# A minibinder on the strand edge of a dirigent-like protein

The binder covers an exposed strand of its target, a dirigent-like protein, together with a neighbouring strand and the adjoining loops. This surface offers backbone groups for hydrogen bonding, small hydrophobic side chains, a tyrosine and a glutamate. All structures and effects described here are computed predictions, and no binding has been measured.

Target sequence: MSESAASKSKSTSQPPASAAESAGTESVPATSAGLPPTAQVLFAVINGGNGTVVRSLGVTSAARLAVGMYQVIFSHDVTGSAYVGTIGLPGSDGASPAGEIAVVGRSGVANGVFVQTFNSAGAYADRSFHLAVLS

Starting sequence of the 64-residue binder: DRKEYYVYVSKDYRVSINLPKGFKLSSRVEGDKLIADITDAKGKKYRLVFPIKNLPYTVRFVQN

Co-folded model of the target and the binder:
């Protein structure tokens, strides 16, 4: 793929990942009392304004890449996992602004999920979101 | 080779679901809830539950 080329695949055009992000290492999130890690649902609750992790299980980092574009890097390869995402404020104060979300694999990053958020008019807009990864 | 689905829980909100090859999604309405079951390639099941009370709701799975 050429640099900066818009993708025509199901993966939308994403800002390129760094070499460090692409070289992610696999680790296993802690489980209670010896339970297998594959029985867990990993998750991230992300502040849409700055890309910071509010709460998580199995996340090593997250970032806001651009308006309405985020990455969430998990502790292990998630290319074989399902992703579920929804817009929502991290806490219980106020009402979440309306909008749309798409969740897809982070291009070139096996441990990563790429998240797009939009306002109701379909334009990129920062939105807080909740993301679950199902092994 | 991933499948993308959107579950519209109202006209203004959707849940985005992205499944790798070998996963399946099925859904049904039970009372005031939409139940979406995801089955992974090994047969393990995950259940998503969406409250749908008092909404003009049409369940649509849009594969992108």

The binder's second strand pairs with the target, backbone to backbone, joining binder S16 to target G85 and binder N18 to target Y83. Each candidate is made from, and compared with, the best design so far, called the parent sequence.

## The binder's interface arginines

According to the prediction, the R2→K variant binds the target far worse than the parent sequence. R2, on the binder's first strand, hydrogen-bonds to the backbone of target T79 and S81 and rests against target Y83. With lysine, no reliable complex emerges. The charge is conserved, so arginine's flat, multi-donor guanidinium group is probably what matters.

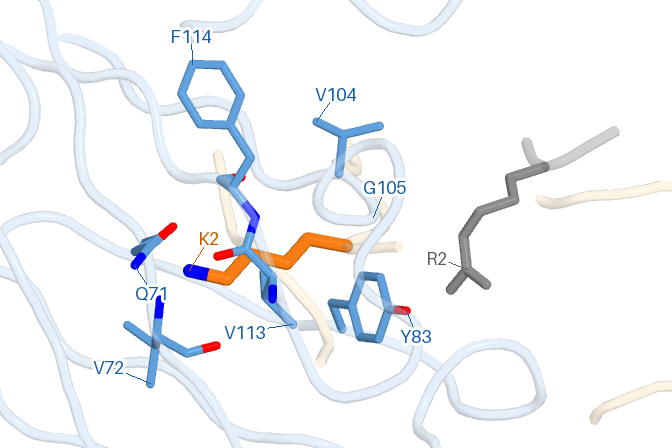
R2→K overlaid on the parent's pose near target Y83 and V104, with the old side chain gray, the new one orange and target residues blue. In every panel, a dashed line is a polar contact in that particular model; a bond that most other predictions lack is treated as absent in the text.

The predicted change in binding for R2→M + Y6→Q is a large decrease. Methionine cannot supply arginine's hydrogen bonds, and the binder has no settled placement. Binder Y6, on the same strand, only grazes target I101 and A102, which makes R2 the likelier cause, although the effects are not separated.

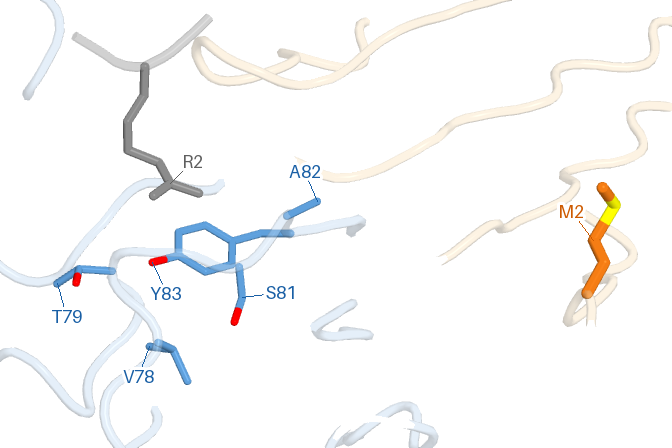
R2→M overlaid on the parent's pose beside target T79, S81 and Y83.

With R14→V + N64→Q, interaction with the target is expected to be strongly disfavoured. R14, on the binder's second strand, forms a salt bridge with target E100 and a hydrogen bond to the backbone of target I101, whereas the binder's terminal N64 makes no lasting contact. Valine has neither arginine's charge nor its reach, which may explain why no clear binding mode remains.

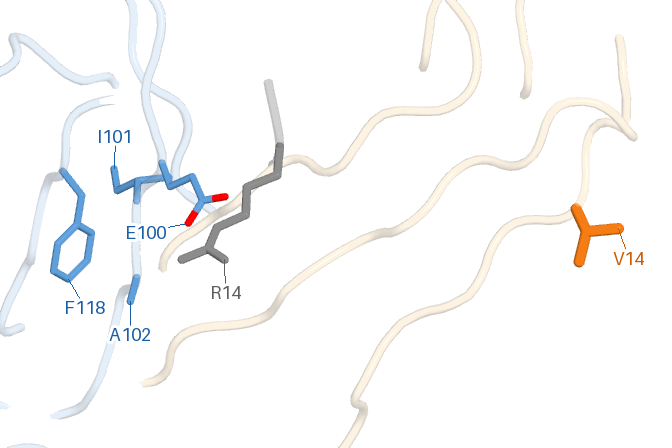
R14→V overlaid on the parent's pose near target E100, I101 and A102.

## The paired strand and its flanks

The S16→A + D40→T candidate is predicted to bind far better than the parent sequence. Binder A16 keeps the backbone pairing with target G85 and the packing against target I101, giving up serine's hydrogen bond to the backbone of target V103. A methyl group may suit this hydrophobic spot better than a hydroxyl, which is costly to strip of water. Position 40, on the binder's fourth strand, only brushes target S135 before and after, but its contribution cannot be excluded. Both mutations are carried forward.

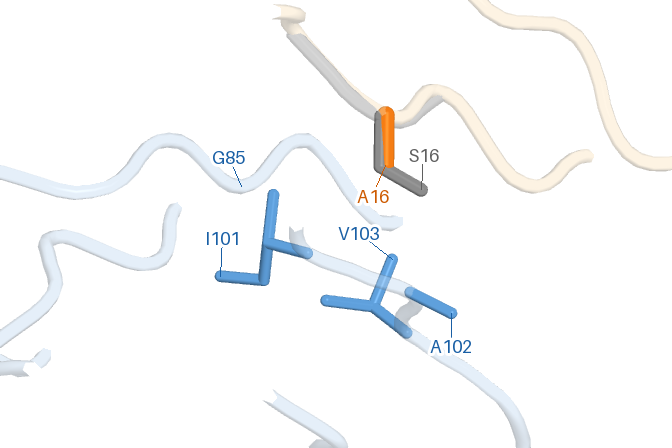
S16→A among target G85, I101, A102 and V103.

For F23→W + K44→R, the computed effect is a large loss of binding. F23, in a binder loop, lies against target S81 and A82, while K44, on the binder's fifth strand, skims target A39 and S135. The variant cannot be placed with confidence. The larger indole may not fit so close to the target backbone, though either mutation could be responsible.

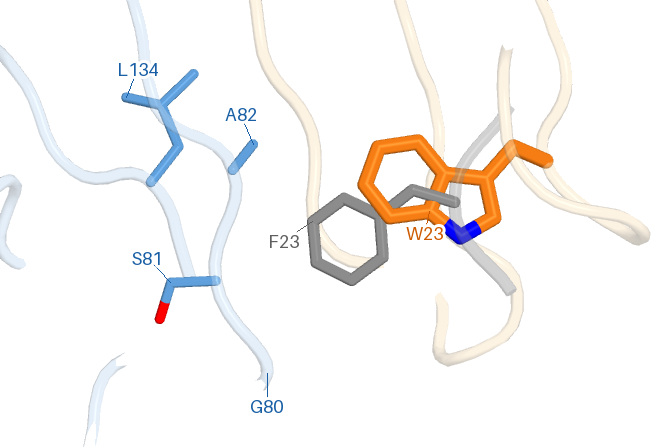
F23→W overlaid on the parent's pose near target S81, A82 and L134.

Under R14→P + V15→I, the modelled interaction is strongly disfavoured. Proline removes the salt bridge to target E100 and, lacking a backbone NH, tends to distort strands. Binder V15 lightly touches target V84, G85 and T86, and without a dependable complex the effect of enlarging it is unknown.

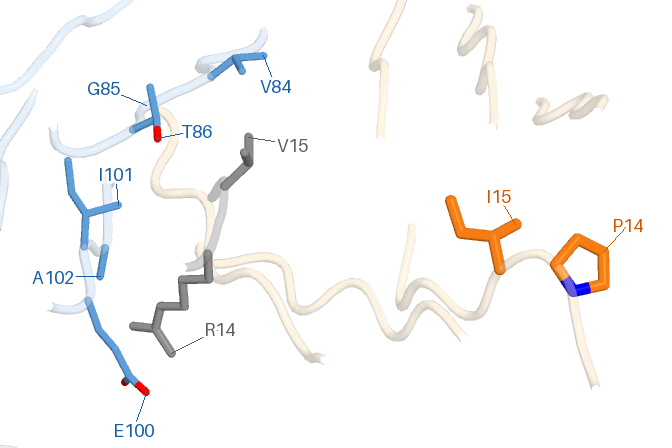
R14→P + V15→I overlaid on the parent's pose near target V84, T86 and E100.

By prediction, R14→L + N64→Y binds far more weakly than the parent sequence. No convincing arrangement of the complex is found. Since binder N64 has no stable contact to lose, the simpler reading is that leucine cannot replace arginine's polar bonds to target E100 and I101.

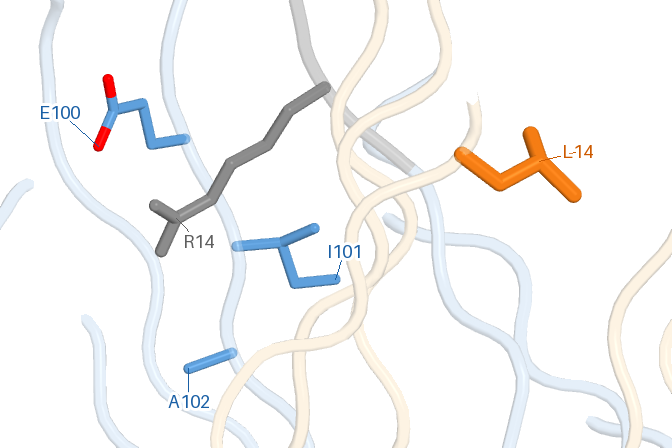
R14→L overlaid on the parent's pose beside target E100, I101 and A102.

## The binder's third strand and polar contacts

The predicted change for S27→L is an increase in binding. Neither serine nor leucine at this third-strand position has a steady contact with the target. Elsewhere, binder Y8 gains a hydrogen bond and packing with target E100, and binder F23 loses its packing on target S81. Leucine may steady the binder's own sheet, but the contacts do not establish a mechanism. The mutation joins the parent sequence.

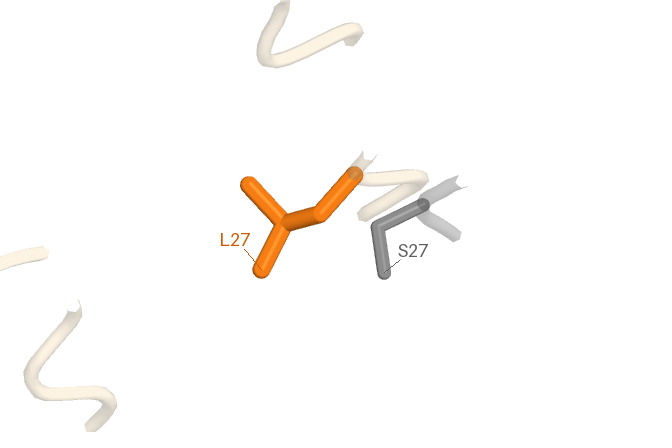
S27→L, with no target residue near enough to be drawn.

With R14→K + L19→E, association is predicted to be strongly disfavoured. Lysine keeps a positive charge for target E100 but lacks the guanidinium group, and glutamate puts a charge where L19, on the binder's second strand, covers target A82. Either could explain the absence of a well-defined complex, so lysine is not tested cleanly.

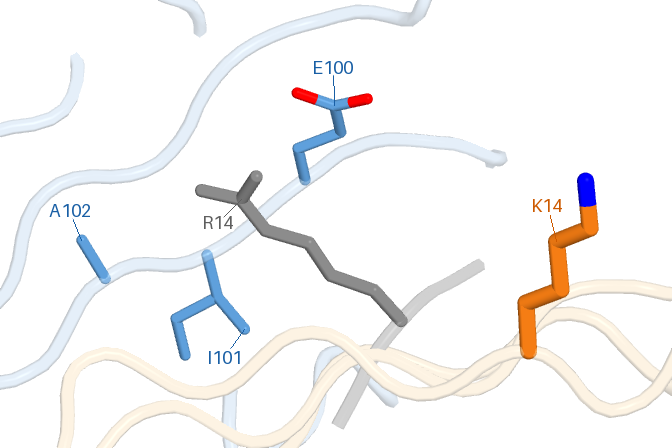
R14→K overlaid on the parent's pose near target E100, I101 and A102.

According to the prediction, R2→I + N18→D binds far worse than the parent sequence. Besides pairing with target Y83, binder N18 packs against target Y83 and V103 and hydrogen-bonds to the V103 backbone. Neither aspartate nor isoleucine offers a side-chain donor, a plausible reason why the binder's position becomes uncertain.

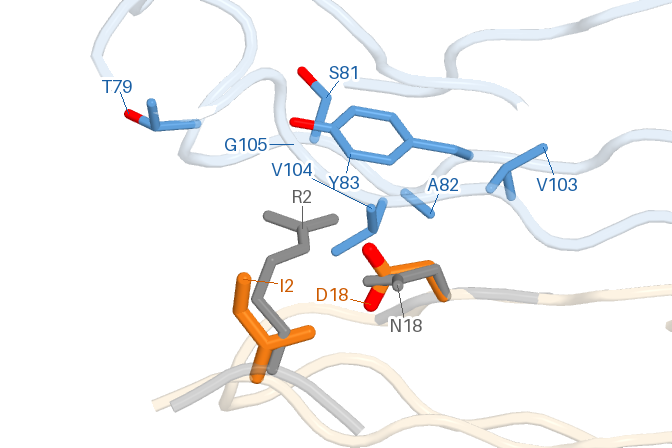
R2→I + N18→D with target T79, S81, Y83 and V103.

For R14→M, computed binding falls sharply. Methionine is long and flexible, yet it cannot make the salt bridge to target E100 or donate a side-chain hydrogen bond to target I101, and no reliable complex results. This single mutation suggests that packing alone is insufficient here.

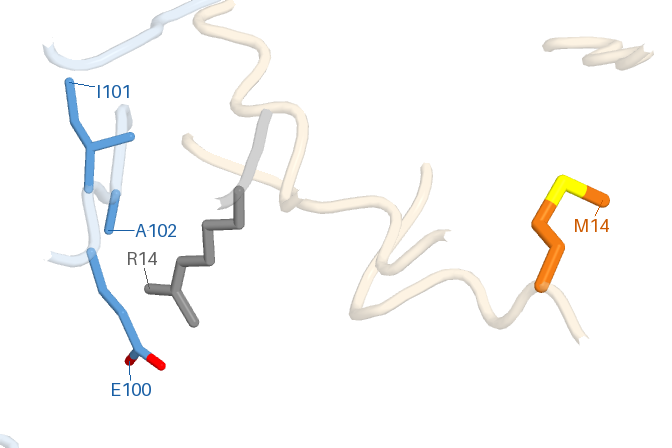
R14→M overlaid on the parent's pose beside target E100, I101 and A102.

Under R2→I + K44→Q, interaction is expected to be heavily disfavoured. Binder K44 has only glancing contact with target T38, Q40 and S135 in the parent. The failure to find a clear binding mode more probably reflects the loss of arginine's hydrogen bonds to target T79 and S81, in line with R2→K.

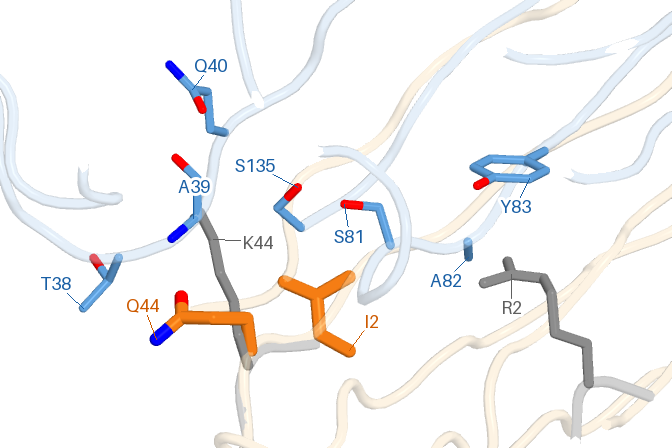
R2→I + K44→Q with target T38, Q40, S81, Y83 and S135.

## The hydrophobic patch and the bordering loops

The E4→Q + I17→M candidate is predicted to bind far worse than the parent sequence. Position 4, on the binder's first strand, shifts its faint contact from target V104 to V103, and binder M17 packs against target V84 as isoleucine does. Further along, binder D12 loses its contacts with target A98 and G99, and binder Y13 its hydrogen bond to target S96, although binder R14 gains a backbone hydrogen bond to target T86. Replacing a β-branched residue may shift the paired strand, but neither mutation is isolated.

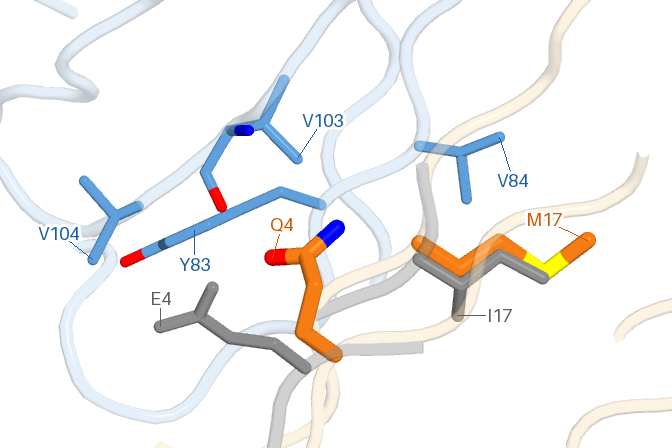
E4→Q + I17→M with target Y83, V84, V103 and V104.

The modelled change in binding for Y13→S + P20→S is a decrease. At one end of the paired strand, binder Y13 hydrogen-bonds to the backbone of target S96 and lies on P97 and A98, whereas serine merely grazes target G99. In the loop at the other end, binder S20 keeps proline's contacts with target G80 and S81 but loses A82. New packing of binder F23 on target G80 and S81 apparently does not compensate.

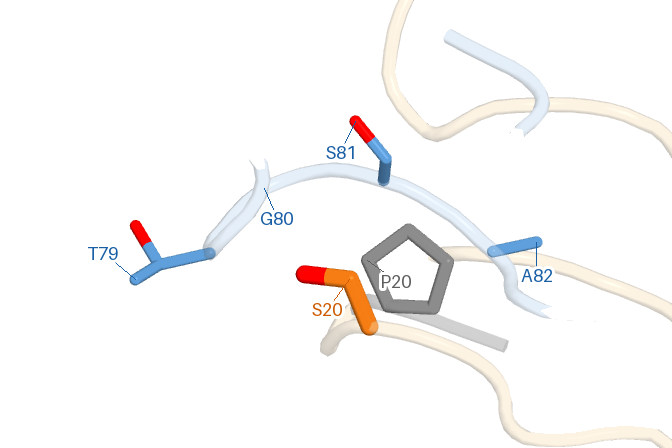
P20→S beside target G80, S81 and A82.

With P20→L + K44→R, the predicted interaction is strongly disfavoured. Binder P20 fits against target G80, S81 and A82, and the variant has no trustworthy placement. Leucine, like serine, gives up the rigid ring, and it may also crowd the site. However, K44→R appears in the F23→W candidate too and could contribute to both results.

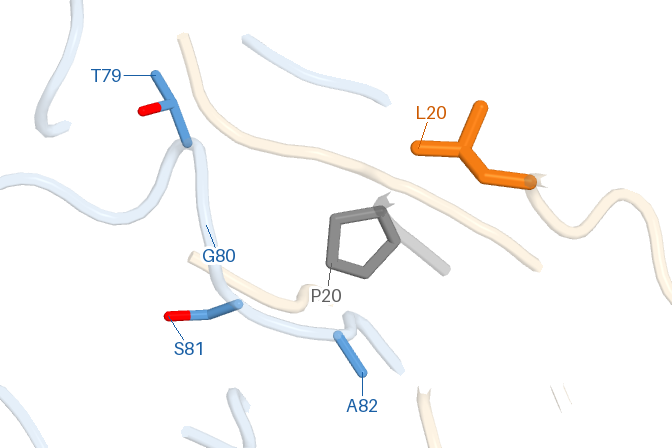
P20→L overlaid on the parent's pose near target G80, S81 and A82.

By prediction, E4→M + F50→V binds much more weakly than the parent sequence. F50, on the binder's fifth strand, covers target V84 and T86, while the shorter valine makes no steady contact. Binder M4 gains packing on target A102 and V103, binder F23 regains target S81, and binder Y13 loses target P97. Uncovering the hydrophobic patch may outweigh the gains, though removing E4 could carry its own cost.

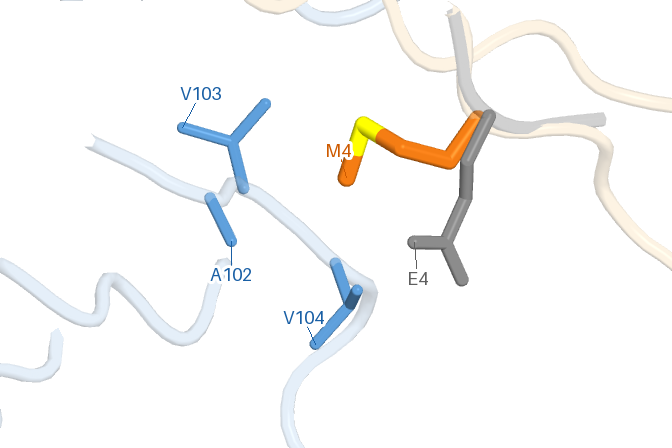
E4→M beside target A102, V103 and V104.

For E4→D + L48→F, the computed result is a large decrease in binding. Binder D4 only brushes target V103. On the binder's fifth strand, F48 keeps leucine's contact with target V84 and adds target L134, while binder Y13 loses target P97. These modest changes do not explain the size of the drop.

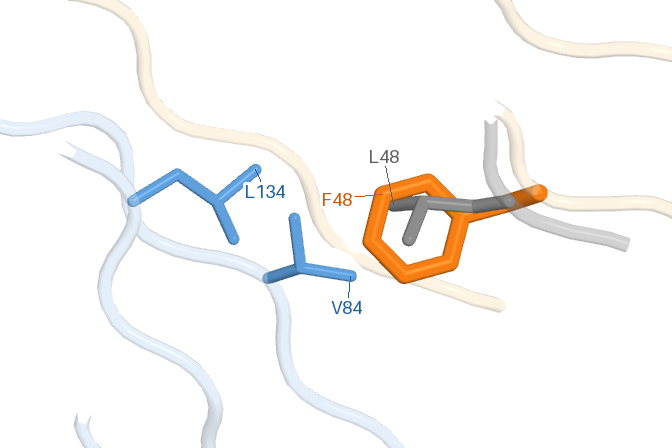
L48→F with target V84 and L134.

Under D12→L, interaction with the target is predicted to be disfavoured. D12, in the binder loop before the paired strand, rests on target A98 and pairs its backbone with target G99. Leucine holds neither contact, and binder Y13 also lets go of target S96, P97 and A98. Binder R14 gains a backbone hydrogen bond to target T86, and binder F23 regains target S81. Aspartate, common in tight turns, probably supports the shape that presents this loop to the target.

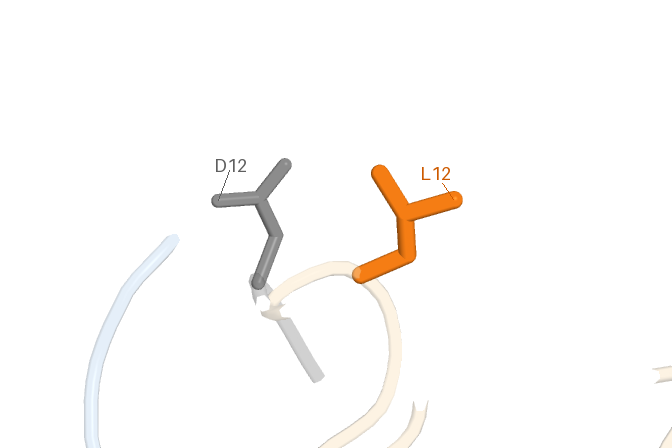
D12→L with the parent binder overlaid on the new pose and no target residue near enough to be drawn.

## The whole interface

The best design carries S16→A + S27→L + D40→T. It is predicted to bind far better than the starting design, and its interface is modelled with confidence.

Final sequence: DRKEYYVYVSKDYRVAINLPKGFKLSLRVEGDKLIADITTAKGKKYRLVFPIKNLPYTVRFVQN

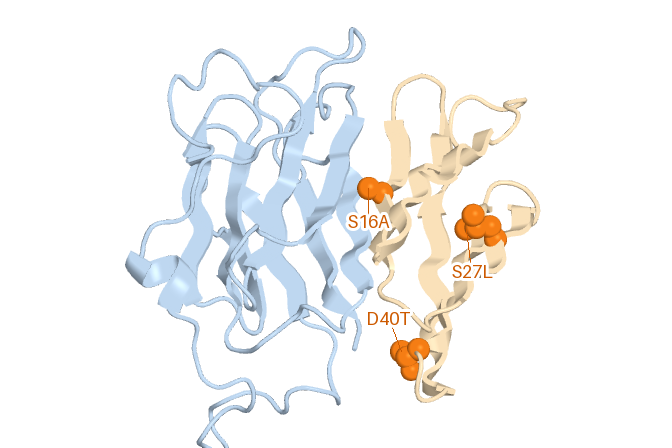
The final complex, with the target pale blue, the binder pale orange and the side chains that differ from the start as orange spheres.

The predictions favour a binder strand that pairs with target Y83 and G85 through N18 and a small residue at position 16, alanine in the best design. They also favour arginine at binder position 2, facing the backbone of target T79 and S81, and at position 14, facing target E100. Single mutations support both arginines, as well as aspartate in the loop at position 12 and leucine away from the interface at position 27.

Paired mutations give less certain support to the packing residues: binder I17, L48 and F50 over target V84, binder L19, P20 and F23 around target A82, and the aromatic binder Y13 along the target loop from S96 to A98. The predictions argue against trading the arginines for hydrophobic side chains, or R2 even for lysine. More tentatively, they discourage negative charge at binder positions 18 and 19 and the resizing of side chains that already fit, even when a larger one adds a contact.